The starting design is an 81-residue helical minibinder against a DUF7693 domain-containing protein from Pseudomonas. All structures and binding effects here are computed predictions, and none has been measured.

Target sequence: MTKSTTTVSAREAYQVLKDVALDTRTLQHPPTVSNGETTVVKVDDWEITLLTSNGVLIGCPSCVAPDGRTGHWHRFGTDPVSLLSAWEQARIEATLPTAALGENRLGTSAKA

Starting design: SHALIQFRRWAEEMYEQFKGMNAREKRKMRIWIRYQARQIEDPELRAMTFRFVRRLKRAKDKNRVFEDYVKEVRRLVARRQ

Backbone model:
Amino acid sequence: MTKSTTTVSAREAYQVLKDVALDTRTLQHPPTVSNGETTVVKVDDWEITLLTSNGVLIGCPSCVAPDGRTGHWHRFGTDPVSLLSAWEQARIEATLPTAALGENRLGTSAKA
Amino acid sequence: SHALIQFRRWAEEMYEQFKGMNAREKRKMRIWIRYQARQIEDPELRAMTFRFVRRLKRAKDKNRVFEDYVKEVRRLVARRQ
């Protein structure tokens, strides 16, 4: 039985994110990650939409695979991030630009 | 409608999962639900869900707040039938 070519499963996208946590794939992100908003990251030719809040990885509402298939997990289903262990989530959080700080370390303190 | 019945089922499933969560997991679920609330088309349901998220953030008895929300969703779905 051939697999559907129109959708990405949560398990499939989870495996891509797991590979990032294990350092077998590299996650490319924009210079800043929105607080409380989604950010699109690239892993190889995957485009993965992540929801973060104050450096914490909350979920993965959608993705686009290299072959153009899409996945969406904002209704009735388990999203790919929820399939990751706490350790794997922490590893991905460490790669995101706002994971270290949600504020300028020096700017605010220097003026005080 | 069919979309509202599916939302009720989703809310019930989220509550069942929530009851087994630790504090960190509950906070993550609250943020996830707030994101999902932005996608709700029914304006009454959307407002109800945002109010629920705010109450859940502040509550000491979070399970009771979530249970009350599920009851409110059930009542809304019944009214729209």

The binder meets the target mainly through helix 2. Its Trp32 lies against target Leu51, Ile58, Gly59, Cys60, Pro61 and Asp79, flanked by binder Lys28, Ile31, Tyr35 and Gln36. On either side, binder Arg24 and Arg38 form salt bridges with target Glu93 and Glu37, respectively. From helix 1, Gln6 and Trp10 reach Phe76 in a target loop.

## Design 1

Helix 2 takes Arg27 to Tyr, Lys28 to Glu, Ile31 to Tyr and Gln36 to Phe. Arg27 has no stable contact. Lys28 rests on target Val56 and Ile58 and hydrogen-bonds to Gln89 and the Leu57 backbone. Ile31 touches target Ser53 and Ile58, and Gln36 bonds to the target's His74 backbone.

The variant is predicted to bind far worse than the starting design, which remains the current lead. No reliable pose emerges. One possible cause is that glutamate cannot donate the hydrogen bonds that lysine does.

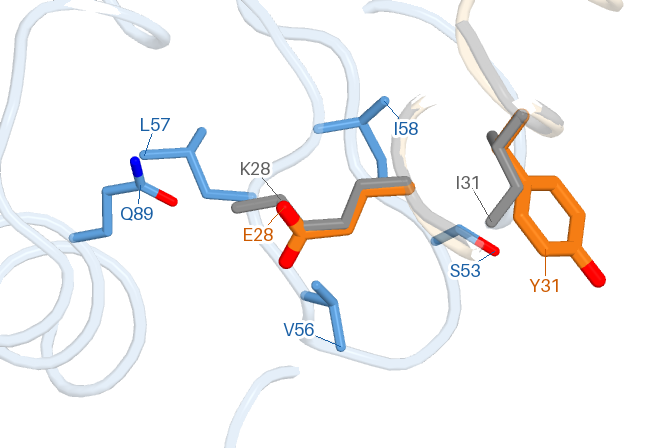
Lys28 to Glu and Ile31 to Tyr, overlaid on the starting pose near target Ser53, Leu57, Ile58 and Gln89, with old side chains gray, new ones orange and target residues blue. Throughout, dashed lines are the polar contacts of just the one model drawn; the text goes by what most predictions agree on, which may be fewer bonds.

## Design 2

The substitutions are Gln6 to Glu, Trp32 to Tyr, Gln36 to Glu and Arg38 to Lys. The original residues meet, in order, target Phe76, the patch around Gly59, His74 and Glu37.

These changes probably leave the binder holding the target far less tightly, and its placement becomes uncertain. A smaller ring at position 32 and added negative charge may both contribute.

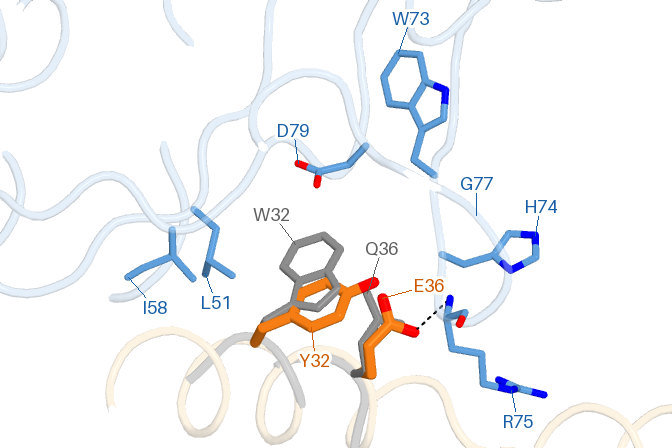
Trp32 to Tyr and Gln36 to Glu, with target Leu51, Ile58, His74 and Asp79.

## Design 3

Trp10 to Leu replaces a helix 1 ring that rests on target Phe76 with a smaller, aliphatic side chain.

Grafting it onto the current lead greatly improves the predicted grip, and this design becomes the lead. Leu10 lies against target Arg75, which gains a salt bridge with binder Glu13. Target Phe76 loses binder Gln6 and meets binder Met21 and Lys28. Binder Trp32 now also reaches target Trp73 through Phe76, bonding to the His74 backbone. The benefit may come from this reseating against the loop more than from leucine's own contact.

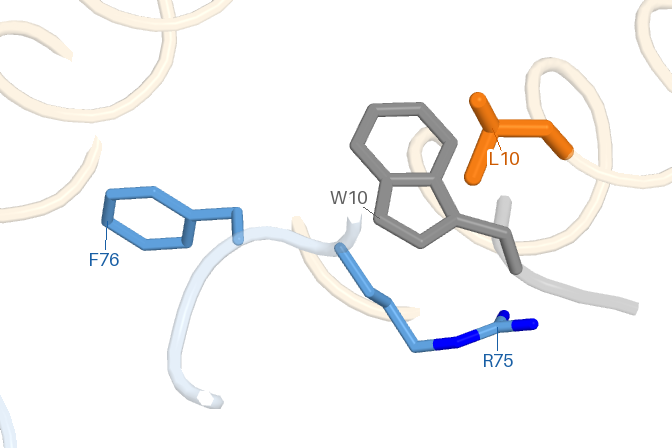
Trp10 to Leu, with target Arg75 and Phe76.

## Design 4

This design combines Arg27 to Asn, Lys28 to Tyr, Trp32 to Gln and Gln36 to Asn. Arg27 only grazes target Ser53 and Val56. Lys28 bonds to target Leu57 and Gln89, while Trp32 and Gln36 both bond to target His74.

Predicted affinity falls sharply relative to the current lead, with no dependable pose. Losing the broad tryptophan ring and the lysine's amino group together plausibly removes much of the hold of helix 2.

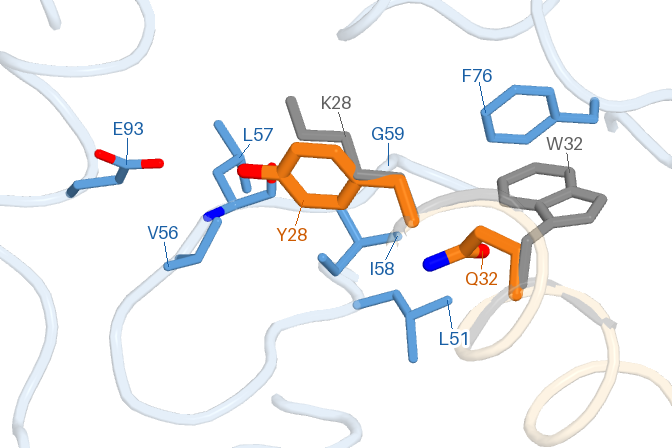
Trp32 to Gln and Lys28 to Tyr, overlaid on the earlier pose near target Leu57, Ile58, Gly59 and Phe76.

## Design 5

Trp32 to Met is tried alone. The tryptophan spans target Gly59 through Pro61, Trp73 through Phe76, and Asp79.

The affinity prediction shows a large decline from the current lead, and the binder cannot be placed with confidence. Hydrophobic character alone seems insufficient here: methionine lacks both the flat indole ring and its hydrogen-bonding NH.

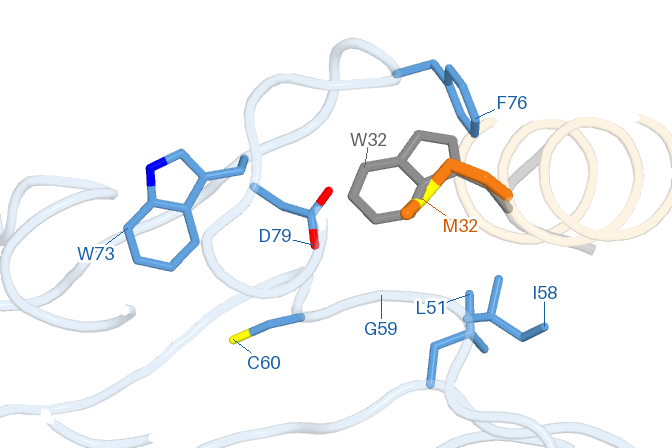
Trp32 to Met, with target Gly59, Cys60, Trp73, Phe76 and Asp79.

## Design 6

Met21 to Ile, in a binder loop, joins Lys28 to Asn, Trp32 to His and Tyr35 to Gln. Met21, Lys28 and Trp32 all touch target Phe76, and Tyr35 covers target Thr38, Leu51 and Pro61.

With these applied, binding is presumably much reduced. There is no trustworthy pose to inspect, but all three helix 2 side chains shrink, which could leave the interface poorly filled.

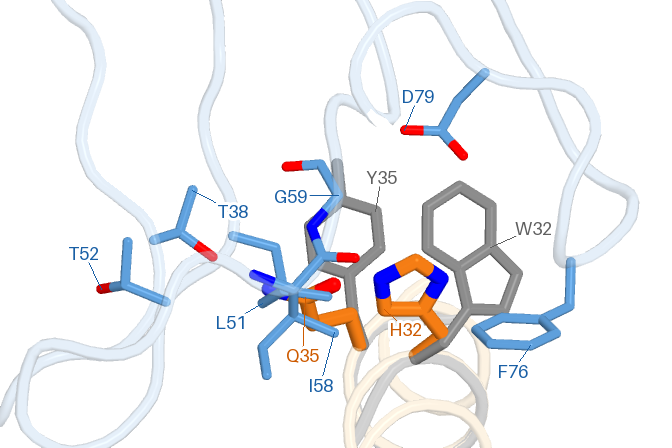
Trp32 to His and Tyr35 to Gln, overlaid on the earlier pose near target Thr38, Leu51, Gly59 and Phe76.

## Design 7

Helix 1 takes Arg8 to Met and Gln17 to Glu, and helix 2 takes Glu25 to Asn and Gln36 to Ile. Arg8 has no lasting contact, Gln17 and Glu25 brush target Phe76, and Gln36 hydrogen-bonds to target His74.

This variant is predicted to bind better and becomes the current lead. Met8 and Glu17 make no stable contact, Asn25 skims target Phe76, and Ile36 only just reaches target His74. Binder Trp32 loses its contact with target Trp73. These contacts do not explain the gain, and no single substitution can be credited.

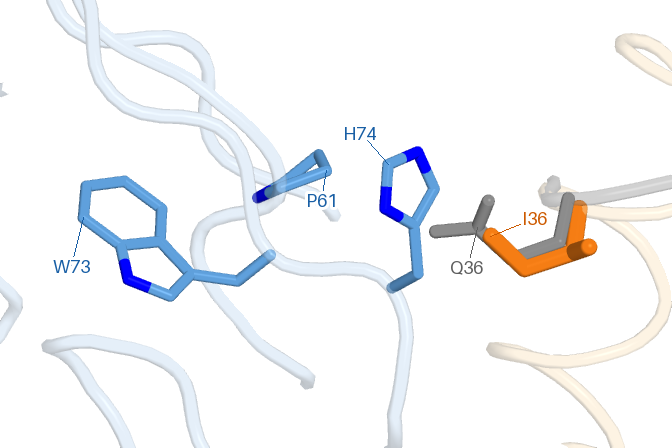
Gln36 to Ile, with target Pro61, Trp73 and His74.

## Design 8

Phe7 to His, Leu10 to Trp and Glu13 to Lys in helix 1 accompany Arg75 to Glu in the binder's helix 4. Binder Phe7 and Arg75 have no regular target partner. Leu10 touches the target's His74 and Arg75, and Glu13 forms a salt bridge with that arginine.

The set probably leaves the binder holding more tightly, and it is carried forward as the current lead. Trp10 lies against target His74 and Arg75 and bonds to the His74 backbone. Lys13 rests on target Arg75 without the salt bridge, and binder Met14 gains contact with target Phe76. The restored tryptophan sits differently than it does in the starting design, suggesting that its value depends on its neighbours. Its share of this gain is not isolated.

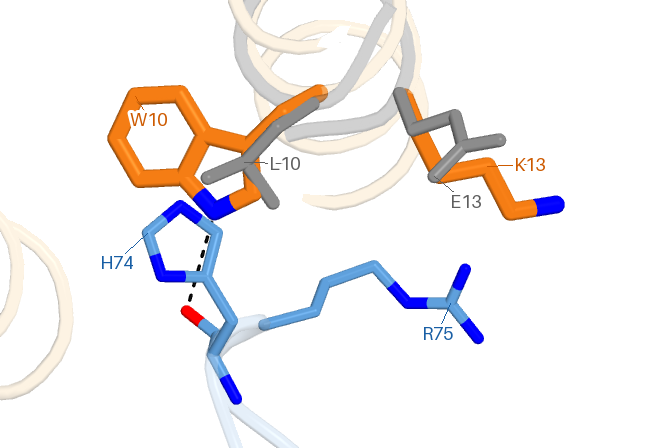
Leu10 to Trp and Glu13 to Lys, with target His74 and Arg75.

## Design 9

The substitutions are Trp10 to Ser, Arg27 to Leu, Lys28 to His and Trp32 to Ile. Both tryptophans bond to the target's His74 backbone, Arg27 grazes target Val56, and Lys28 bonds to target Leu57 and Gln89.

Grafting these onto the current lead greatly loosens its modelled grip, leaving no clear pose. Removing both indoles likely strips packing and hydrogen bonds from the same target loop.

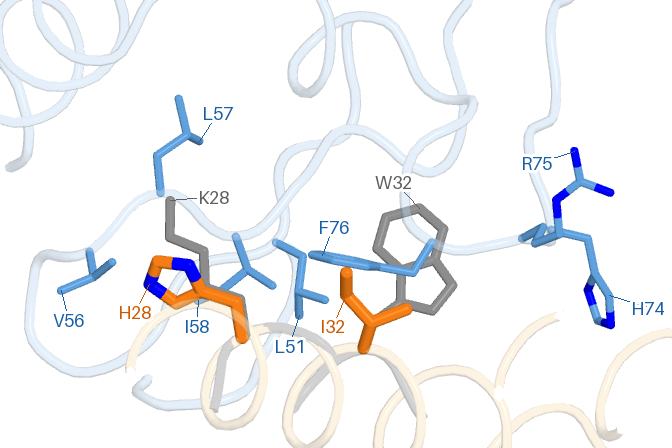
Trp32 to Ile and Lys28 to His, overlaid on the earlier pose near target Leu57, Ile58, His74 and Phe76.

## Design 10

Glu17 to Leu comes with Met29 to Gly, Tyr35 to Gln and Ile36 to Val. In the lead, Glu17 brushes target Arg75 and Phe76, and Met29 touches that phenylalanine. Tyr35 covers target Thr38, Leu51 and Pro61, and Ile36 rests on target His74.

Computed affinity drops far below that of the current lead, and the pose is unresolved. Glycine may destabilize helix 2, while glutamine gives up the tyrosine's aromatic surface.

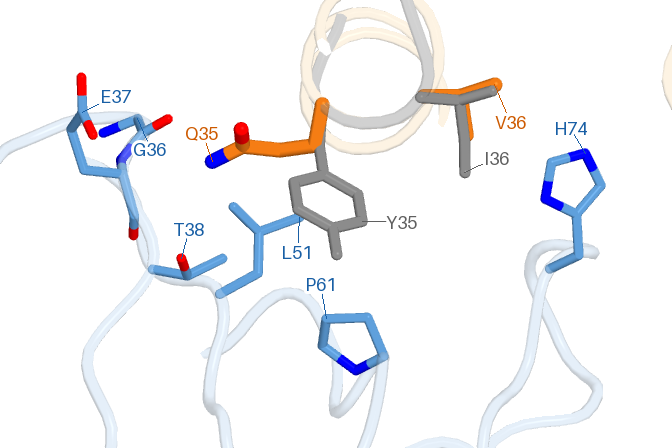
Tyr35 to Gln and Ile36 to Val, overlaid on the earlier pose near target Thr38, Leu51, Pro61 and His74.

## Design 11

Helix 2 takes Ile31 to Trp, Arg34 to Leu, Tyr35 to His and Ile36 to His. Arg34 has no stable contact. Ile31 meets target Ser53 and Ile58, Tyr35 the target's Leu51 patch, and Ile36 target His74.

Expected affinity shows a steep decline from the current lead, without a credible pose. Tryptophan may crowd position 31, and the more polar histidines may pack less well.

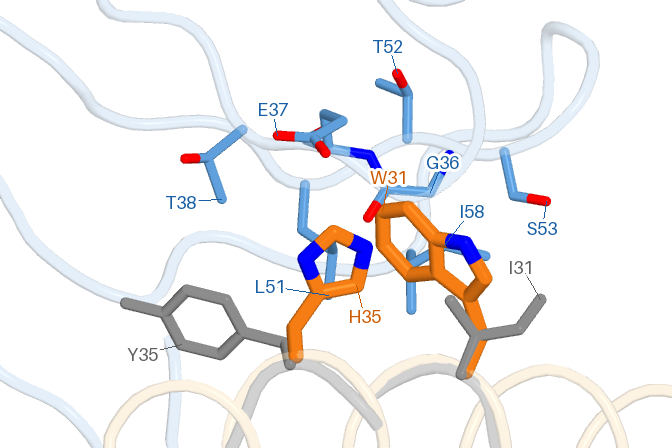
Tyr35 to His and Ile31 to Trp, overlaid on the earlier pose near target Thr38, Leu51, Ser53 and Ile58.

## Design 12

Ile36 to Val trims one carbon from the side chain resting on target His74.

With this applied, binding is presumably maintained at about the same level, and the current lead stays. Val36 still touches target His74, so the extra carbon seems dispensable. This also points to the other substitutions as the likelier source of the loss in design 10.

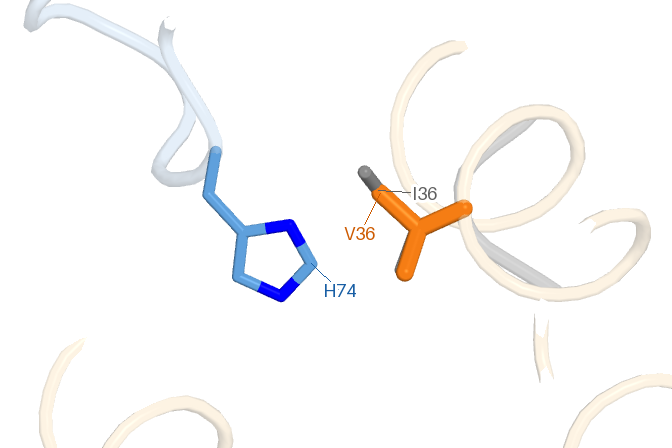
Ile36 to Val, with target His74.

## Design 13

Ile31 to Thr puts a smaller, hydroxyl-bearing side chain where isoleucine meets the target's strand residues Ser53 and Ile58.

The variant is predicted to bind far worse and has no reliable placement. Threonine keeps the branched shape but offers less nonpolar surface, suggesting that hydrophobic packing against target Ile58 matters.

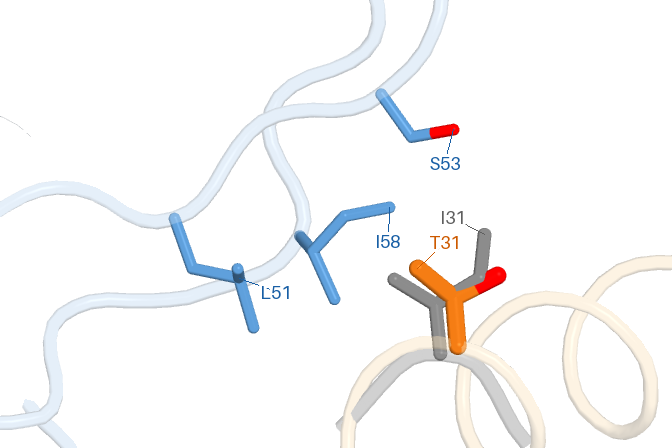
Ile31 to Thr, overlaid on the earlier pose near target Leu51, Ser53 and Ile58.

## Design 14

Ile36 to Leu keeps the size of the side chain against target His74 but moves its branch point outward.

This probably leaves the binder holding far less tightly. Leu36 still touches target His74, while binder Trp10 loses contact with target Arg75. Isoleucine and valine both branch at the beta carbon, next to the backbone, so leucine's shape may disturb the packing nearby. Earlier leads carry unbranched glutamine here, so beta branching is unlikely to be a strict requirement.

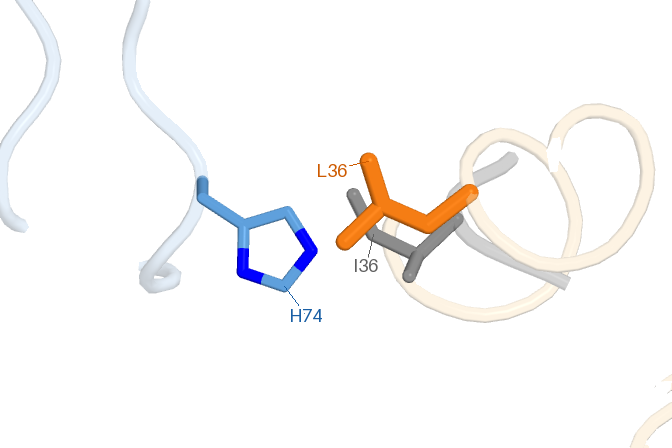
Ile36 to Leu, with target His74.

## Design 15

Ala23 to Lys adds a positive charge at a helix 2 position with no persistent target contact.

Grafting it onto the current lead leaves the predicted grip essentially unchanged, and it is not kept. Lys23 also finds no stable partner and probably faces solvent.

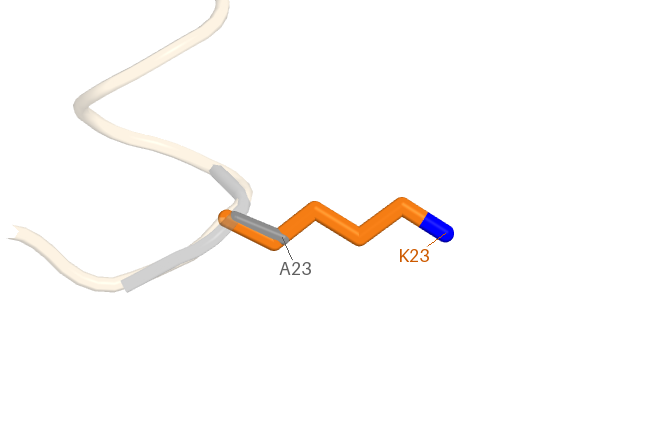
Ala23 to Lys, with no target residue close enough to be drawn.

## Design 16

This design combines Met21 to Val, Lys28 to His, Met29 to Arg and Tyr35 to Phe. Both methionines and Lys28 touch target Phe76, and Lys28 also bonds to target Leu57 and Gln89. Tyr35 covers target Thr38, Leu51 and Pro61.

Modelled affinity is greatly decreased relative to the current lead. Phe35 and Arg29 keep their predecessors' contacts, but Val21 has no stable partner and His28 retains only target Ile58. Binder Arg34 gains target Glu37, while binder Trp10 and Ile31 lose target Arg75 and Ser53, respectively. The missing lysine hydrogen bonds and thinner packing around target Phe76 are plausible causes.

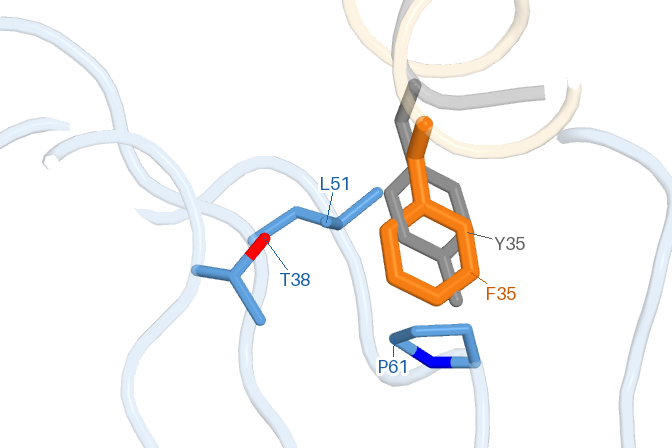
Tyr35 to Phe, with target Thr38, Leu51 and Pro61.

## Design 17

The substitutions are Met21 to Trp, Lys28 to Tyr, Ile31 to Leu and Tyr35 to Trp. Met21 touches target Phe76, Lys28 and Ile31 share target Ile58, and Tyr35 lies on the target's Leu51 patch.

The affinity estimate marks a large decline from the current lead, and no pose is well supported. Three bulkier aromatic residues may overfill the interface, and tyrosine is unlikely to reproduce the lysine's bonds.

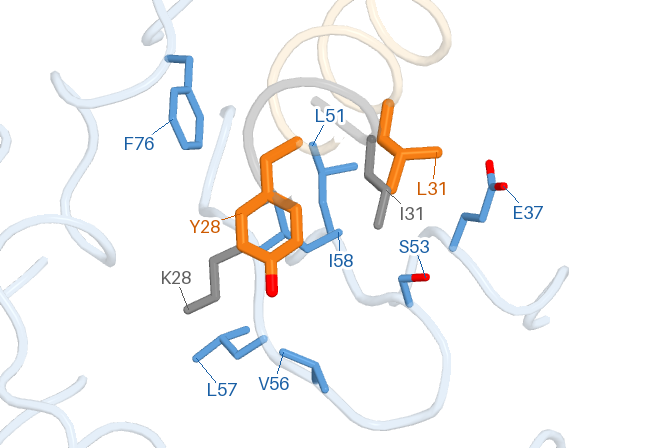
Lys28 to Tyr and Ile31 to Leu, with target Ser53, Leu57, Ile58 and Phe76.

## Design 18

Helix 2 takes Arg27 to Met, Ile31 to Leu, Arg34 to Lys and Tyr35 to Gln. The arginines make little or no contact. Ile31 meets target Ser53 and Ile58, and Tyr35 meets target Thr38, Leu51 and Pro61.

With these applied, binding is presumably far weaker, and the binder's position is uncertain. Every design with Gln35 fares badly, which suggests a need for a ring there, although that substitution never appears alone.

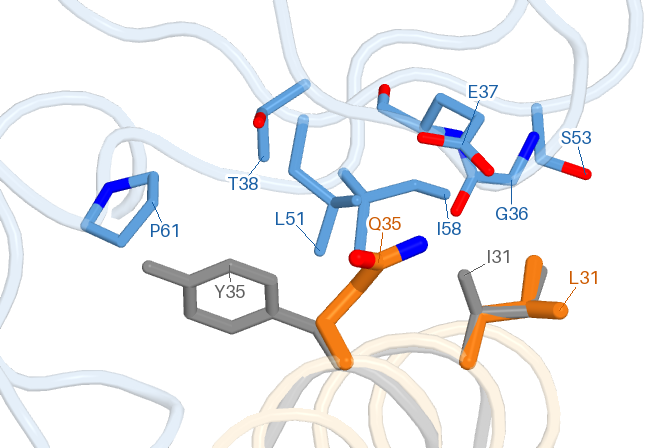
Tyr35 to Gln and Ile31 to Leu, overlaid on the earlier pose near target Thr38, Leu51, Ile58 and Pro61.

## Design 19

Trp32 to Gln puts a flexible amide in place of the ring that spans target Gly59 through Pro61, His74 through Phe76, and Asp79.

The variant is predicted to bind far worse, with no convincing pose. Glutamine can donate a hydrogen bond and the methionine of design 5 is hydrophobic, yet neither suffices. The site appears to need the indole's size and shape.

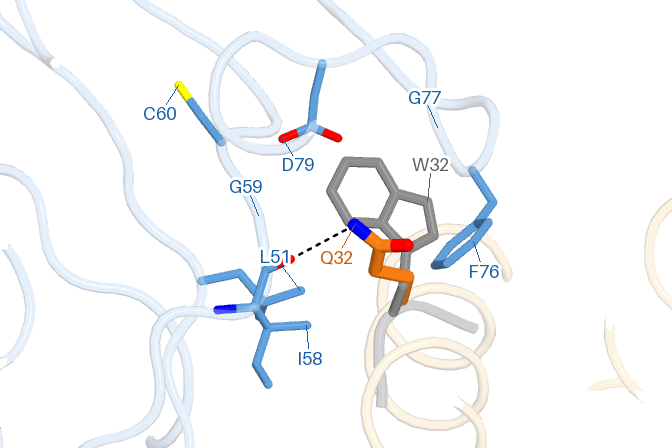
Trp32 to Gln, with target Ile58, Gly59, Cys60, Phe76 and Asp79.

## The resulting design

Design 8 is the best overall and is predicted to bind far better than the starting design. It carries Phe7 to His, Arg8 to Met, Glu13 to Lys, Gln17 to Glu, Glu25 to Asn, Gln36 to Ile and Arg75 to Glu. Position 10 is back to tryptophan, and the interface is modelled with confidence.

Final sequence: SHALIQHMRWAEKMYEEFKGMNARNKRKMRIWIRYIARQIEDPELRAMTFRFVRRLKRAKDKNRVFEDYVKEVRELVARRQ

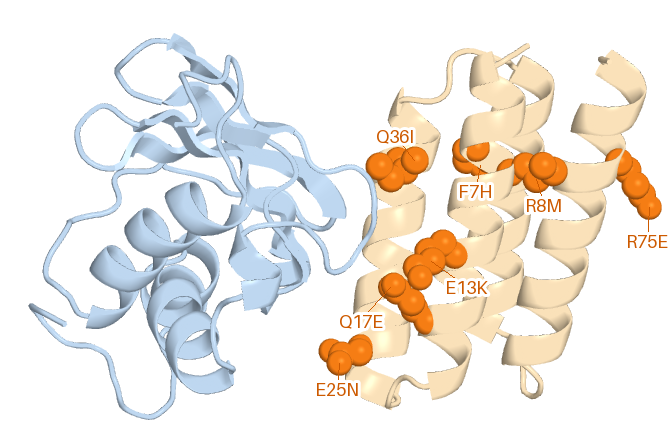
The whole final complex, with the target pale blue, the binder pale orange and side chains that differ from the start as orange spheres.

## What this target wants

The predictions favor a helix that lays closely fitted side chains across the target's strands and adjoining loops. The clearest evidence is for tryptophan at binder position 32 and nonpolar isoleucine at 31, since single substitutions at either are very costly. Position 36 suits isoleucine or valine against target His74. Lys28, donating hydrogen bonds to target Leu57 and Gln89, and a tyrosine-like ring at 35, over target Thr38, Leu51 and Pro61, also appear favored, though only contacts and combined substitutions support them.

The target's His74 to Phe76 loop offers a second hold. Binder Met14, Met21 and Met29 gather around its phenylalanine, while binder Trp10 and Lys13 rest on its arginine. Both leucine and tryptophan can serve at position 10, apparently depending on the surrounding residues.

The predictions argue against shrinking binder Trp32, making position 31 polar, placing leucine at 36, or replacing several of the central helix 2 contacts at once.